# Changing a minibinder against an archaeal CoA transferase

The target is a CoA transferase from Archaea, possibly a single domain of it.

Target sequence: MPYRAFQAADGEVAIAVGSDAQWAKLVAALELTLPEDAEWSTNPSRVTDRVRVETCVAKAVAPLTRAEVEARLVGVPCAPVNRILEALDDAQAKATGARIETDGVPHVASPHRFHT

Starting binder: SMSFEDAEFLLMIIILAIRAIDNDEKADDEIEAIVGIAKDIKDMYEKVKDLMIKVHSILIEAKDELQDPNKDYKKIRKKLVEAAKLIQDYLNNN

Predicted complex (target, then binder):
């Protein structure tokens, strides 16, 4: 934690922190100003204080473009949400054998809206 | 629902990892994030499961009282308040 879409100046950017090491990289890269009482060094502590953690990151992301956020977050998964959604649609449309190999027809039920 | 949105987000990061591998790039950071996210989602569902077992048991007791020929709505109300407090405590702490 955090792992969600954040609103940047020019659209949504996905940021995924799954470890304490990735949190430390995010803090440094975004130059976060942490509350004086923030004890966020561990993932359970960040999950417990989720609202404040997400607010802190959202504030730092808001004035940046998605490209600027992506360029800063080396070592932390980060990409524009629209680019990820396009990649998901392409992967499903070009169809792996994994979900459609049952009859060779590329008609696989998908839990997403990208088949419009 | 939080569970559905978390699953969609996990899928998005998995797709990033697959694309990195397909482009002969490292996916170490994506894999590290995916494992951590998946663990948090699993832990949350285990907590919700434990909560709902308790809530369901209390609500069954309320239903049993409703089926009593001499049903007492004060006892039913007490059971409903107990269930509501458990849910509220979970929401306040998570």
């Amino acid at each position: 934690m955090p792992y969600r879409a954040f609103q940047a100046a020019d659209g949504e950017v996905a940021i995924a922190v799954g470890s304490d090491a990735q949190w430390a990289k995010l803090v440094a890269a975004l130059e976060l100003t942490l509350p004086e009482d923030a004890e966020w060094s561990t993932n359970p502590s960040r999950v417990t204080d989720r609202v404040r953690v997400e607010t802190c990151v959202a504030k730092a992301v808001a004035p940046l473009t998605r490209a600027e956020v992506e360029a800063r977050l080396v070592g932390v998964p980060c990409a524009p949400v629209n680019r990820i959604l396009e990649a998901l649609d392409d992967a499903q449309a070009k169809a792996t054998g994994a979900r459609i190999e049952t009859d060779g027809v590329p008609h696989v039920a998908s839990p997403h809206r990208f088949h419009t | 629902s939080m569970s559905f949105e978390d699953a969609e987000f996990l899928l998005m990061i998995i797709i990033l990892a697959i694309r990195a591998i397909d482009n002969d790039e490292k996916a170490d950071d994506e894999i590290e994030a995916i494992v951590g996210i998946a663990k948090d989602i699993k832990d949350m569902y285990e907590k919700v499961k434990d909560l709902m077992i308790k809530v369901h048991s209390i609500l069954i007791e309320a239903k049993d009282e409703l089926q009593d020929p001499n049903k007492d709505y004060k006892k039913i109300r007490k059971k409903l308040v107990e269930a509501a407090k458990l849910i509220q405590d979970y929401l306040n702490n998570n």

All structures and outcomes here are computed predictions, with no experiment behind them.

## Round 1: Phe9 to Ile

Binder Phe9, in helix 1, rests on the target's strand residues Tyr3, Arg4, Ala14, Ile15 and Ala16. The Ile variant is predicted to bind better and becomes the best design so far.

Ile9 keeps only Tyr3 and Arg4, while binder Ile13 gains target Pro77. The smaller side chain may let the helix settle differently.

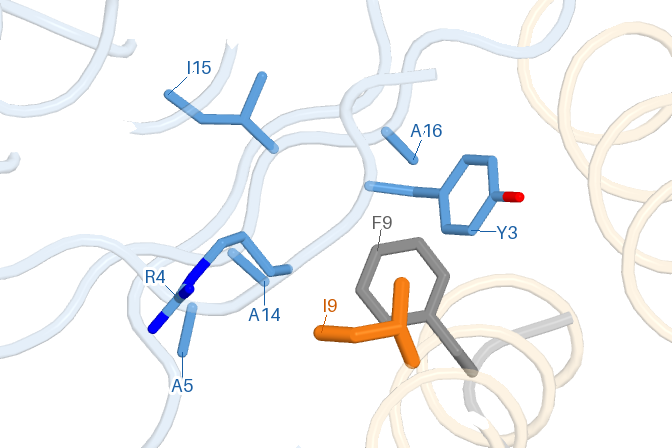
Phe9 to Ile near target Tyr3, Arg4 and Ala14 to Ala16, with the old side chain gray, the new one orange and target residues blue. Each close-up shows one of several predicted models, with close polar atoms joined by dashes; some don't hold up in repeat predictions, and the text doesn't count them.

## Round 2: Met12 to Leu and Arg19 to Leu

In helix 1, binder Met12 touches target Ile84, and binder Arg19 lies near the target's similarly charged Arg83. The pair is expected to come out far ahead, and both changes are kept.

The binder shifts. Leu12 meets target Val81, Ile84, Pro111 and Phe114, Leu19 touches target Ala87, and binder Glu8 gains a salt bridge to target Arg113. Better nonpolar packing and relief of charge repulsion could both contribute, but their effects cannot be separated.

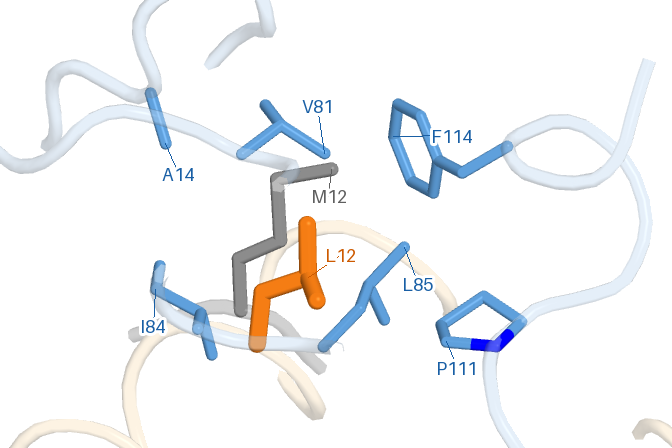
Met12 to Leu near target Val81, Ile84, Pro111 and Phe114.

## Round 3: Lys85 to Ala

Binder Lys85, in helix 4, only grazes target Asp103 and Gly104. The prediction is that Ala greatly weakens binding, so Lys stays.

Ala85 touches target Pro106 instead. Losing a positive charge near Asp103 may matter, though such faint contacts hardly explain so large a drop.

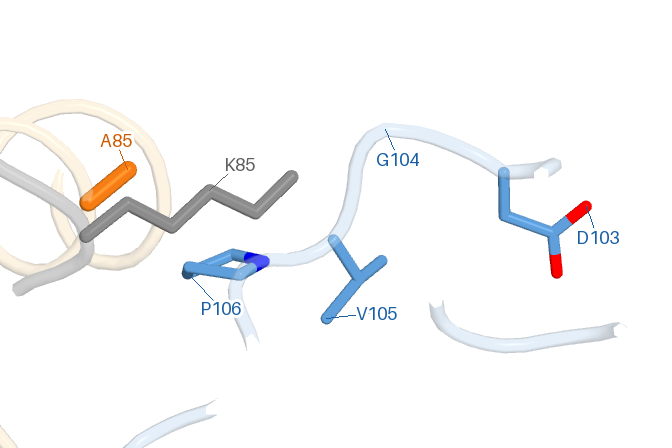
Lys85 to Ala beside target Asp103 to Pro106.

## Round 4: Glu8 to Ile

Binder Glu8, in helix 1, lies against target Pro111, hydrogen-bonds to the backbone of His112 and Arg113, and pairs with Arg113's charge. Predicted affinity falls sharply with Ile, and the change is dropped.

No reliable binding position emerges. Ile can form neither the hydrogen bonds nor the salt bridge, which is the likely cost.

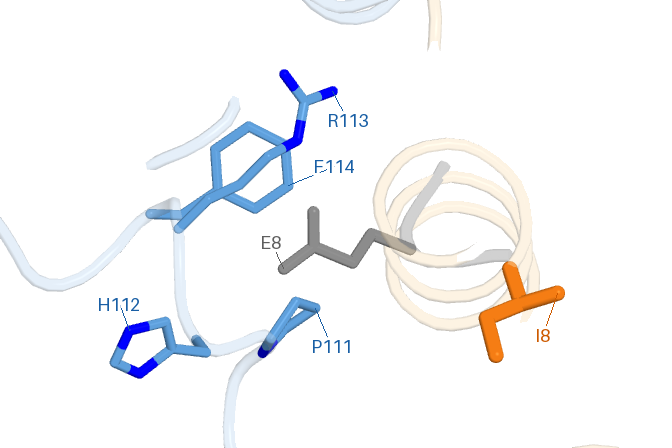
Glu8 to Ile, overlaid on the earlier design's pose, near target Pro111 to Phe114.

## Round 5: Glu8 to Leu

Leu now replaces the same glutamate, with its polar links to target His112 and Arg113. This variant is predicted to bind far worse and is set aside.

Its placement is also uncertain. Leu branches differently from Ile, suggesting that the trouble is lost polarity more than shape.

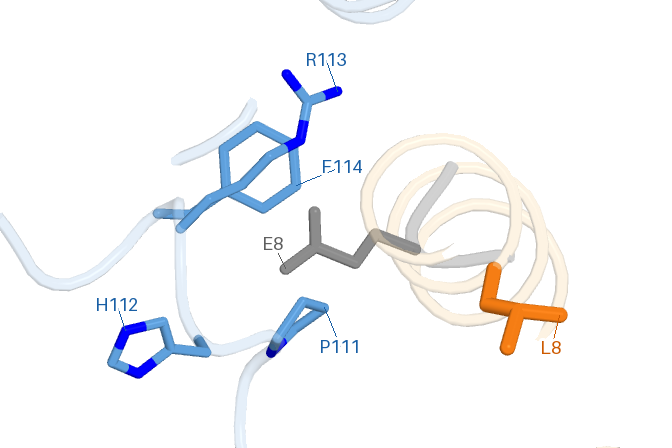
Glu8 to Leu, overlaid on the earlier design's pose, near target Pro111 to Phe114.

## Round 6: Glu8 to Trp

A large aromatic ring replaces binder Glu8 beside target Pro111 and Arg113. It is expected to finish far behind the best design so far, so Glu remains.

Trp8 touches target Ala5, Val81 and Val108 through Pro111, and hydrogen-bonds to Ala109's backbone. However, binder Met44 loses target Val47, and binder Tyr45 loses its hydrogen bond to target Arg50. Broader packing apparently cannot replace the glutamate's interactions.

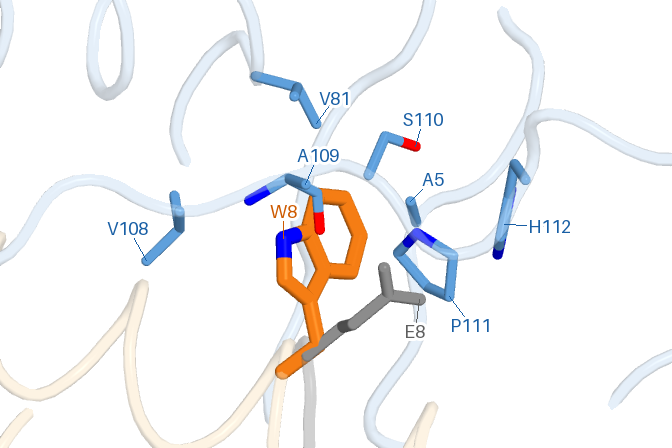
Glu8 to Trp near target Ala5, Val81 and Val108 to His112.

## Round 7: Ala33 to Met

Binder Ala33, in helix 2, sits against target Ala16 and Pro77. Met is predicted to weaken binding greatly and is not kept.

The variant cannot be placed with confidence. Where a methyl group already reaches the target, a long side chain probably has no room.

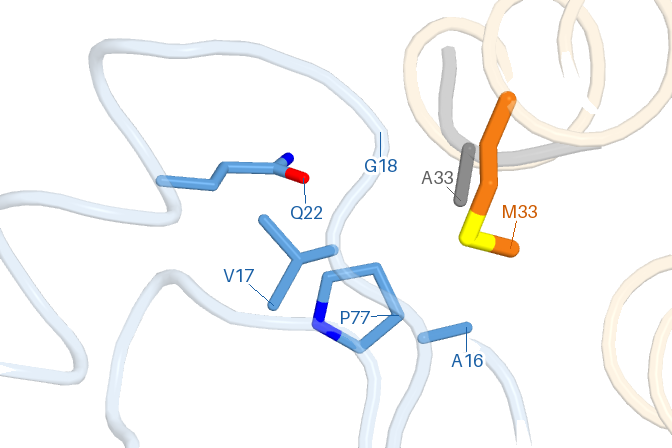
Ala33 to Met near target Ala16, Gly18, Gln22 and Pro77.

## Round 8: Asp22 to Phe and Gln88 to Asn

Binder Asp22, in helix 1, has no lasting target contact. Binder Gln88, in helix 4, touches target Val108 and Ala109 and hydrogen-bonds to the latter's backbone. Computed affinity drops steeply, and neither change is kept.

No dependable complex is modelled. The shorter Asn may miss the backbone, but Phe22 could also be responsible.

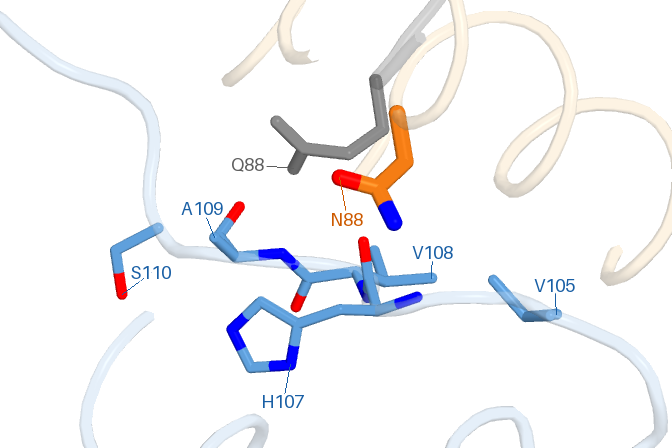
Gln88 to Asn, overlaid on the earlier design's pose, near target His107 to Ser110.

## Round 9: Arg77 to Pro

Binder Arg77, in helix 4, just brushes target Ile100. The Pro variant is predicted to bind far worse and is discarded.

Its position on the target is uncertain. Proline lacks the backbone hydrogen that a helix relies on, so it may distort the binder, besides removing whatever Arg contributes.

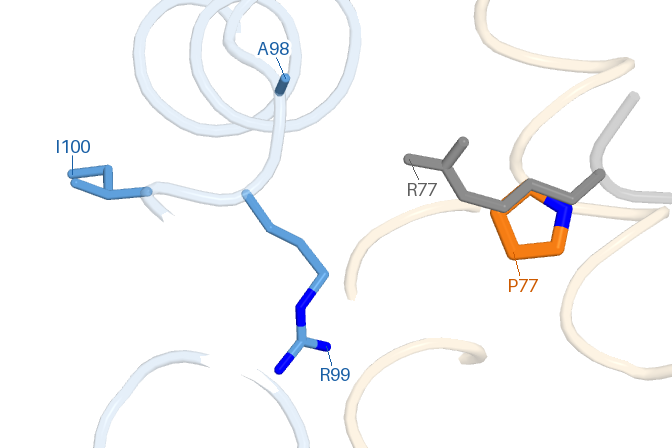
Arg77 to Pro near target Ala98, Arg99 and Ile100.

## Round 10: Leu12 to Gln and Glu32 to Arg

Binder Leu12 nestles among target Val81, Ile84, Pro111 and Phe114. Binder Glu32, in helix 2, hydrogen-bonds to target Ser19 and touches Gln22. The pair is expected to fall far behind, and both are dropped.

No convincing pose appears. Gln brings a polar group into a greasy patch, while Arg cannot accept a hydrogen bond as Glu does. Either could account for the loss.

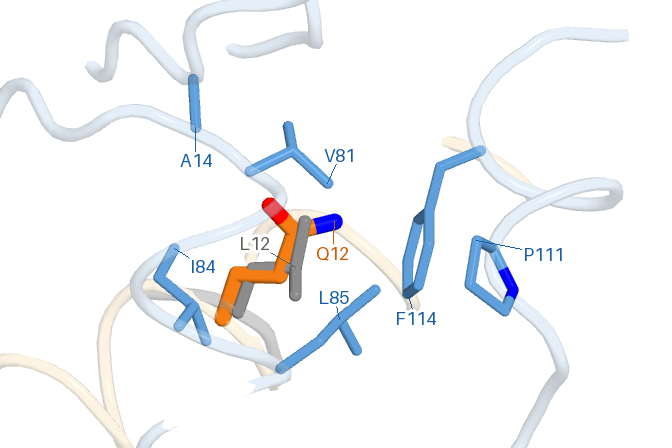
Leu12 to Gln near target Val81, Ile84, Pro111 and Phe114.

## Round 11: Arg77 to Lys and Ala84 to Val

In helix 4, binder Arg77 skims target Ile100, and binder Ala84 makes no consistent contact. Together the changes are predicted to weaken binding greatly, so neither stays.

Neither new residue holds the target. The binder shifts, losing its Met44 and Tyr45 contacts with target Val47 and Arg50. Why these mild substitutions move it is unclear.

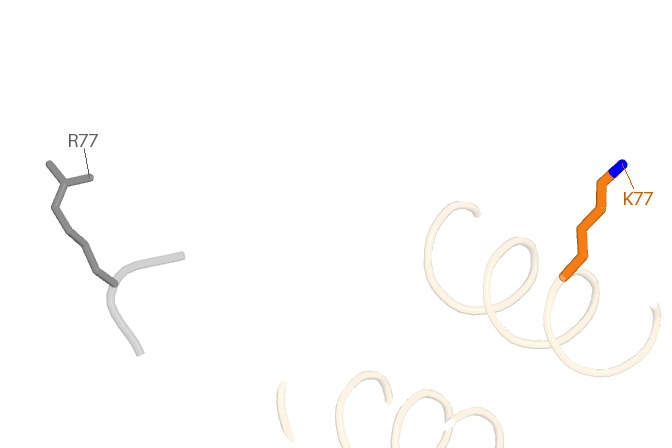
Arg77 to Lys, with the old binder overlaid on the new pose.

## Round 12: Gln88 to Met

This time binder Gln88, which hydrogen-bonds to target Ala109's backbone, changes alone. Predicted affinity goes far down, and Gln is retained.

Met88 makes no stable contact and the binder moves, losing Glu8's salt bridge and the links to target Val47 and Arg50. As with Asn, a side chain that cannot reproduce Gln's hydrogen bond may fail to steady this arrangement.

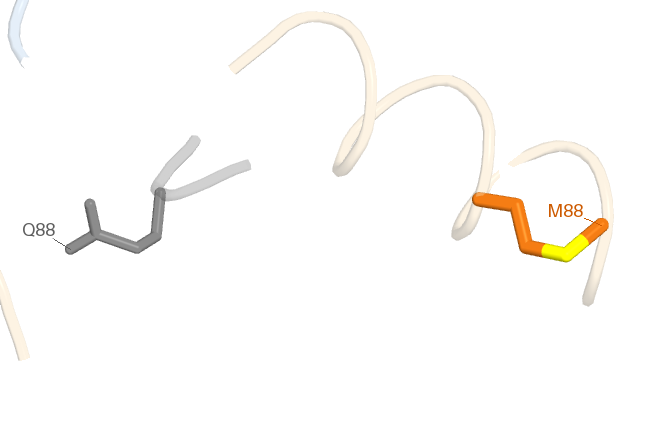
Gln88 to Met, with the old binder overlaid on the new pose.

## Round 13: Met44 to Glu

Binder Met44, in helix 2, leans on target Val47. The Glu variant is predicted to bind far worse and is left behind.

Glu44 forms a salt bridge with target Arg50, but the Val47 packing and binder Tyr45's hydrogen bond to Arg50 disappear. The new charge pair seems worth less than what it displaces.

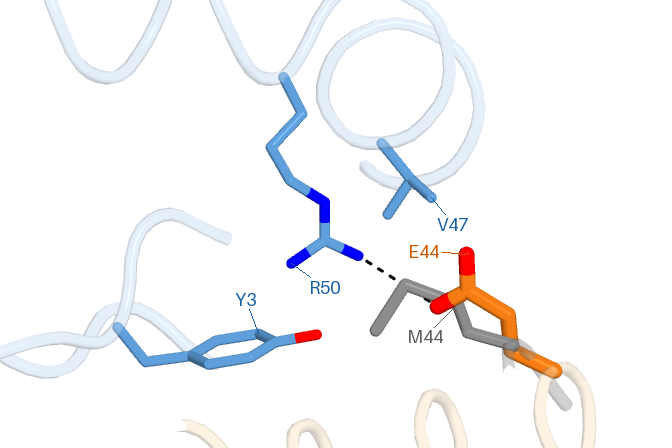
Met44 to Glu near target Tyr3, Val47 and Arg50.

## Round 14: Ile9 to Phe

Binder Ile9 now touches target Tyr3, Arg4 and Ala14. Restoring Phe is expected to come out ahead, and it becomes the best design so far.

The ring also reaches target Ile15 and Ala16, and binder Leu16 takes over from binder Ile15 against target Ile84. This reverses round 1, suggesting that the preferred side chain depends on its neighbors, which now include Leu12 and Leu19.

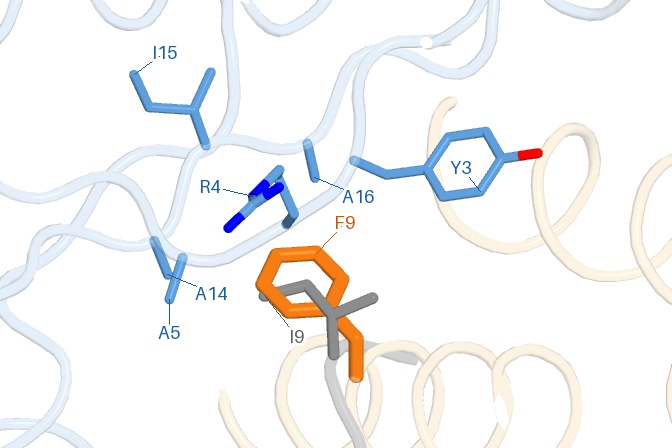
Ile9 to Phe near target Tyr3, Arg4 and Ala14 to Ala16.

## Round 15: Leu12 to Arg and Lys78 to Arg

Binder Leu12 now contacts target Val81 and Ile84, while binder Lys78, in helix 4, has no regular partner. The changes are predicted to weaken binding greatly and are rejected.

No trustworthy pose results. A charge in the nonpolar patch is the likelier cause, echoing Gln12, though neither was tried alone.

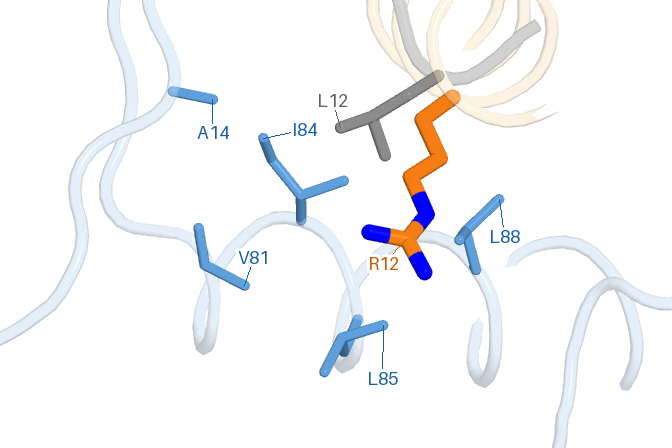
Leu12 to Arg near target Val81, Ile84, Leu85 and Leu88.

## Round 16: Glu32 to Lys and Ala33 to Gln

Binder Glu32 hydrogen-bonds to target Ser19, and binder Ala33 fits against target Ala16 and Pro77. Computed affinity falls a long way, so both original residues stay.

The binder has no well-defined placement. Crowding at 33 would match the Met result, but losing Glu32's hydrogen bond may contribute too.

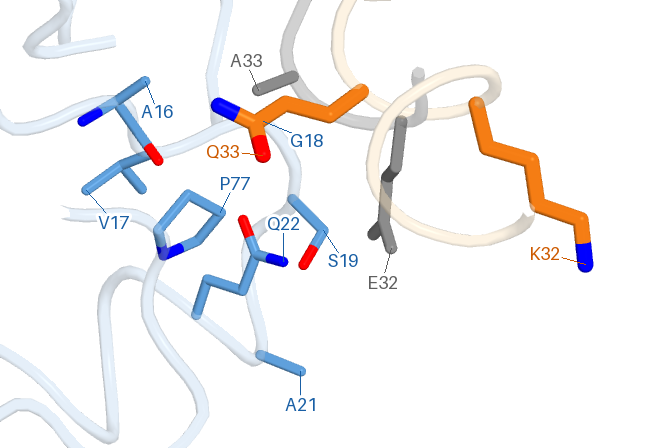
Glu32 to Lys and Ala33 to Gln near target Ala16, Ser19, Gln22 and Pro77.

## The final design

The best design overall comes from round 14 and differs from the start only by Met12 to Leu and Arg19 to Leu. It is predicted to bind far better than the start, with a confidently modelled interface.

Final binder: SMSFEDAEFLLLIIILAILAIDNDEKADDEIEAIVGIAKDIKDMYEKVKDLMIKVHSILIEAKDELQDPNKDYKKIRKKLVEAAKLIQDYLNNN

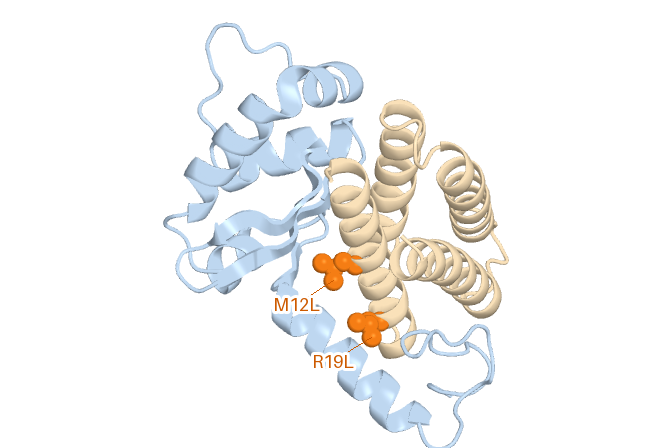
The final complex, with the target pale blue, the binder pale orange and side chains that differ from the start as orange spheres.

## What this target wants

The predictions favor a nonpolar face on binder helix 1. Phe9 covers the target's strands, while Leu12, Ile15, Leu16 and Leu19 meet the surface formed by target Ala79, Val81, Ile84, Ala87 and Leu88. Phe is preferred at 9 once Leu12 and Leu19 are present.

In and just after binder helix 2, they favor a small Ala33 against target Ala16 and Pro77, and a nonpolar Met44 on target Val47. Polar contacts complete the modelled interface: binder Glu32 with target Ser19, binder Asp40 with target Tyr3 and Asn43, and binder Asp6 and Tyr45 with target Arg50.

Binder Glu8, Lys85 and Gln88 are worth keeping, since replacing them hurts predicted binding in the Ile9 design, although none is among the final design's main contacts. The predictions argue against bulk at 33, Glu at 44 and proline at 77. Less certainly, because the evidence comes from paired changes, they disfavor polar side chains at 12 and positive charge at 19 or 32.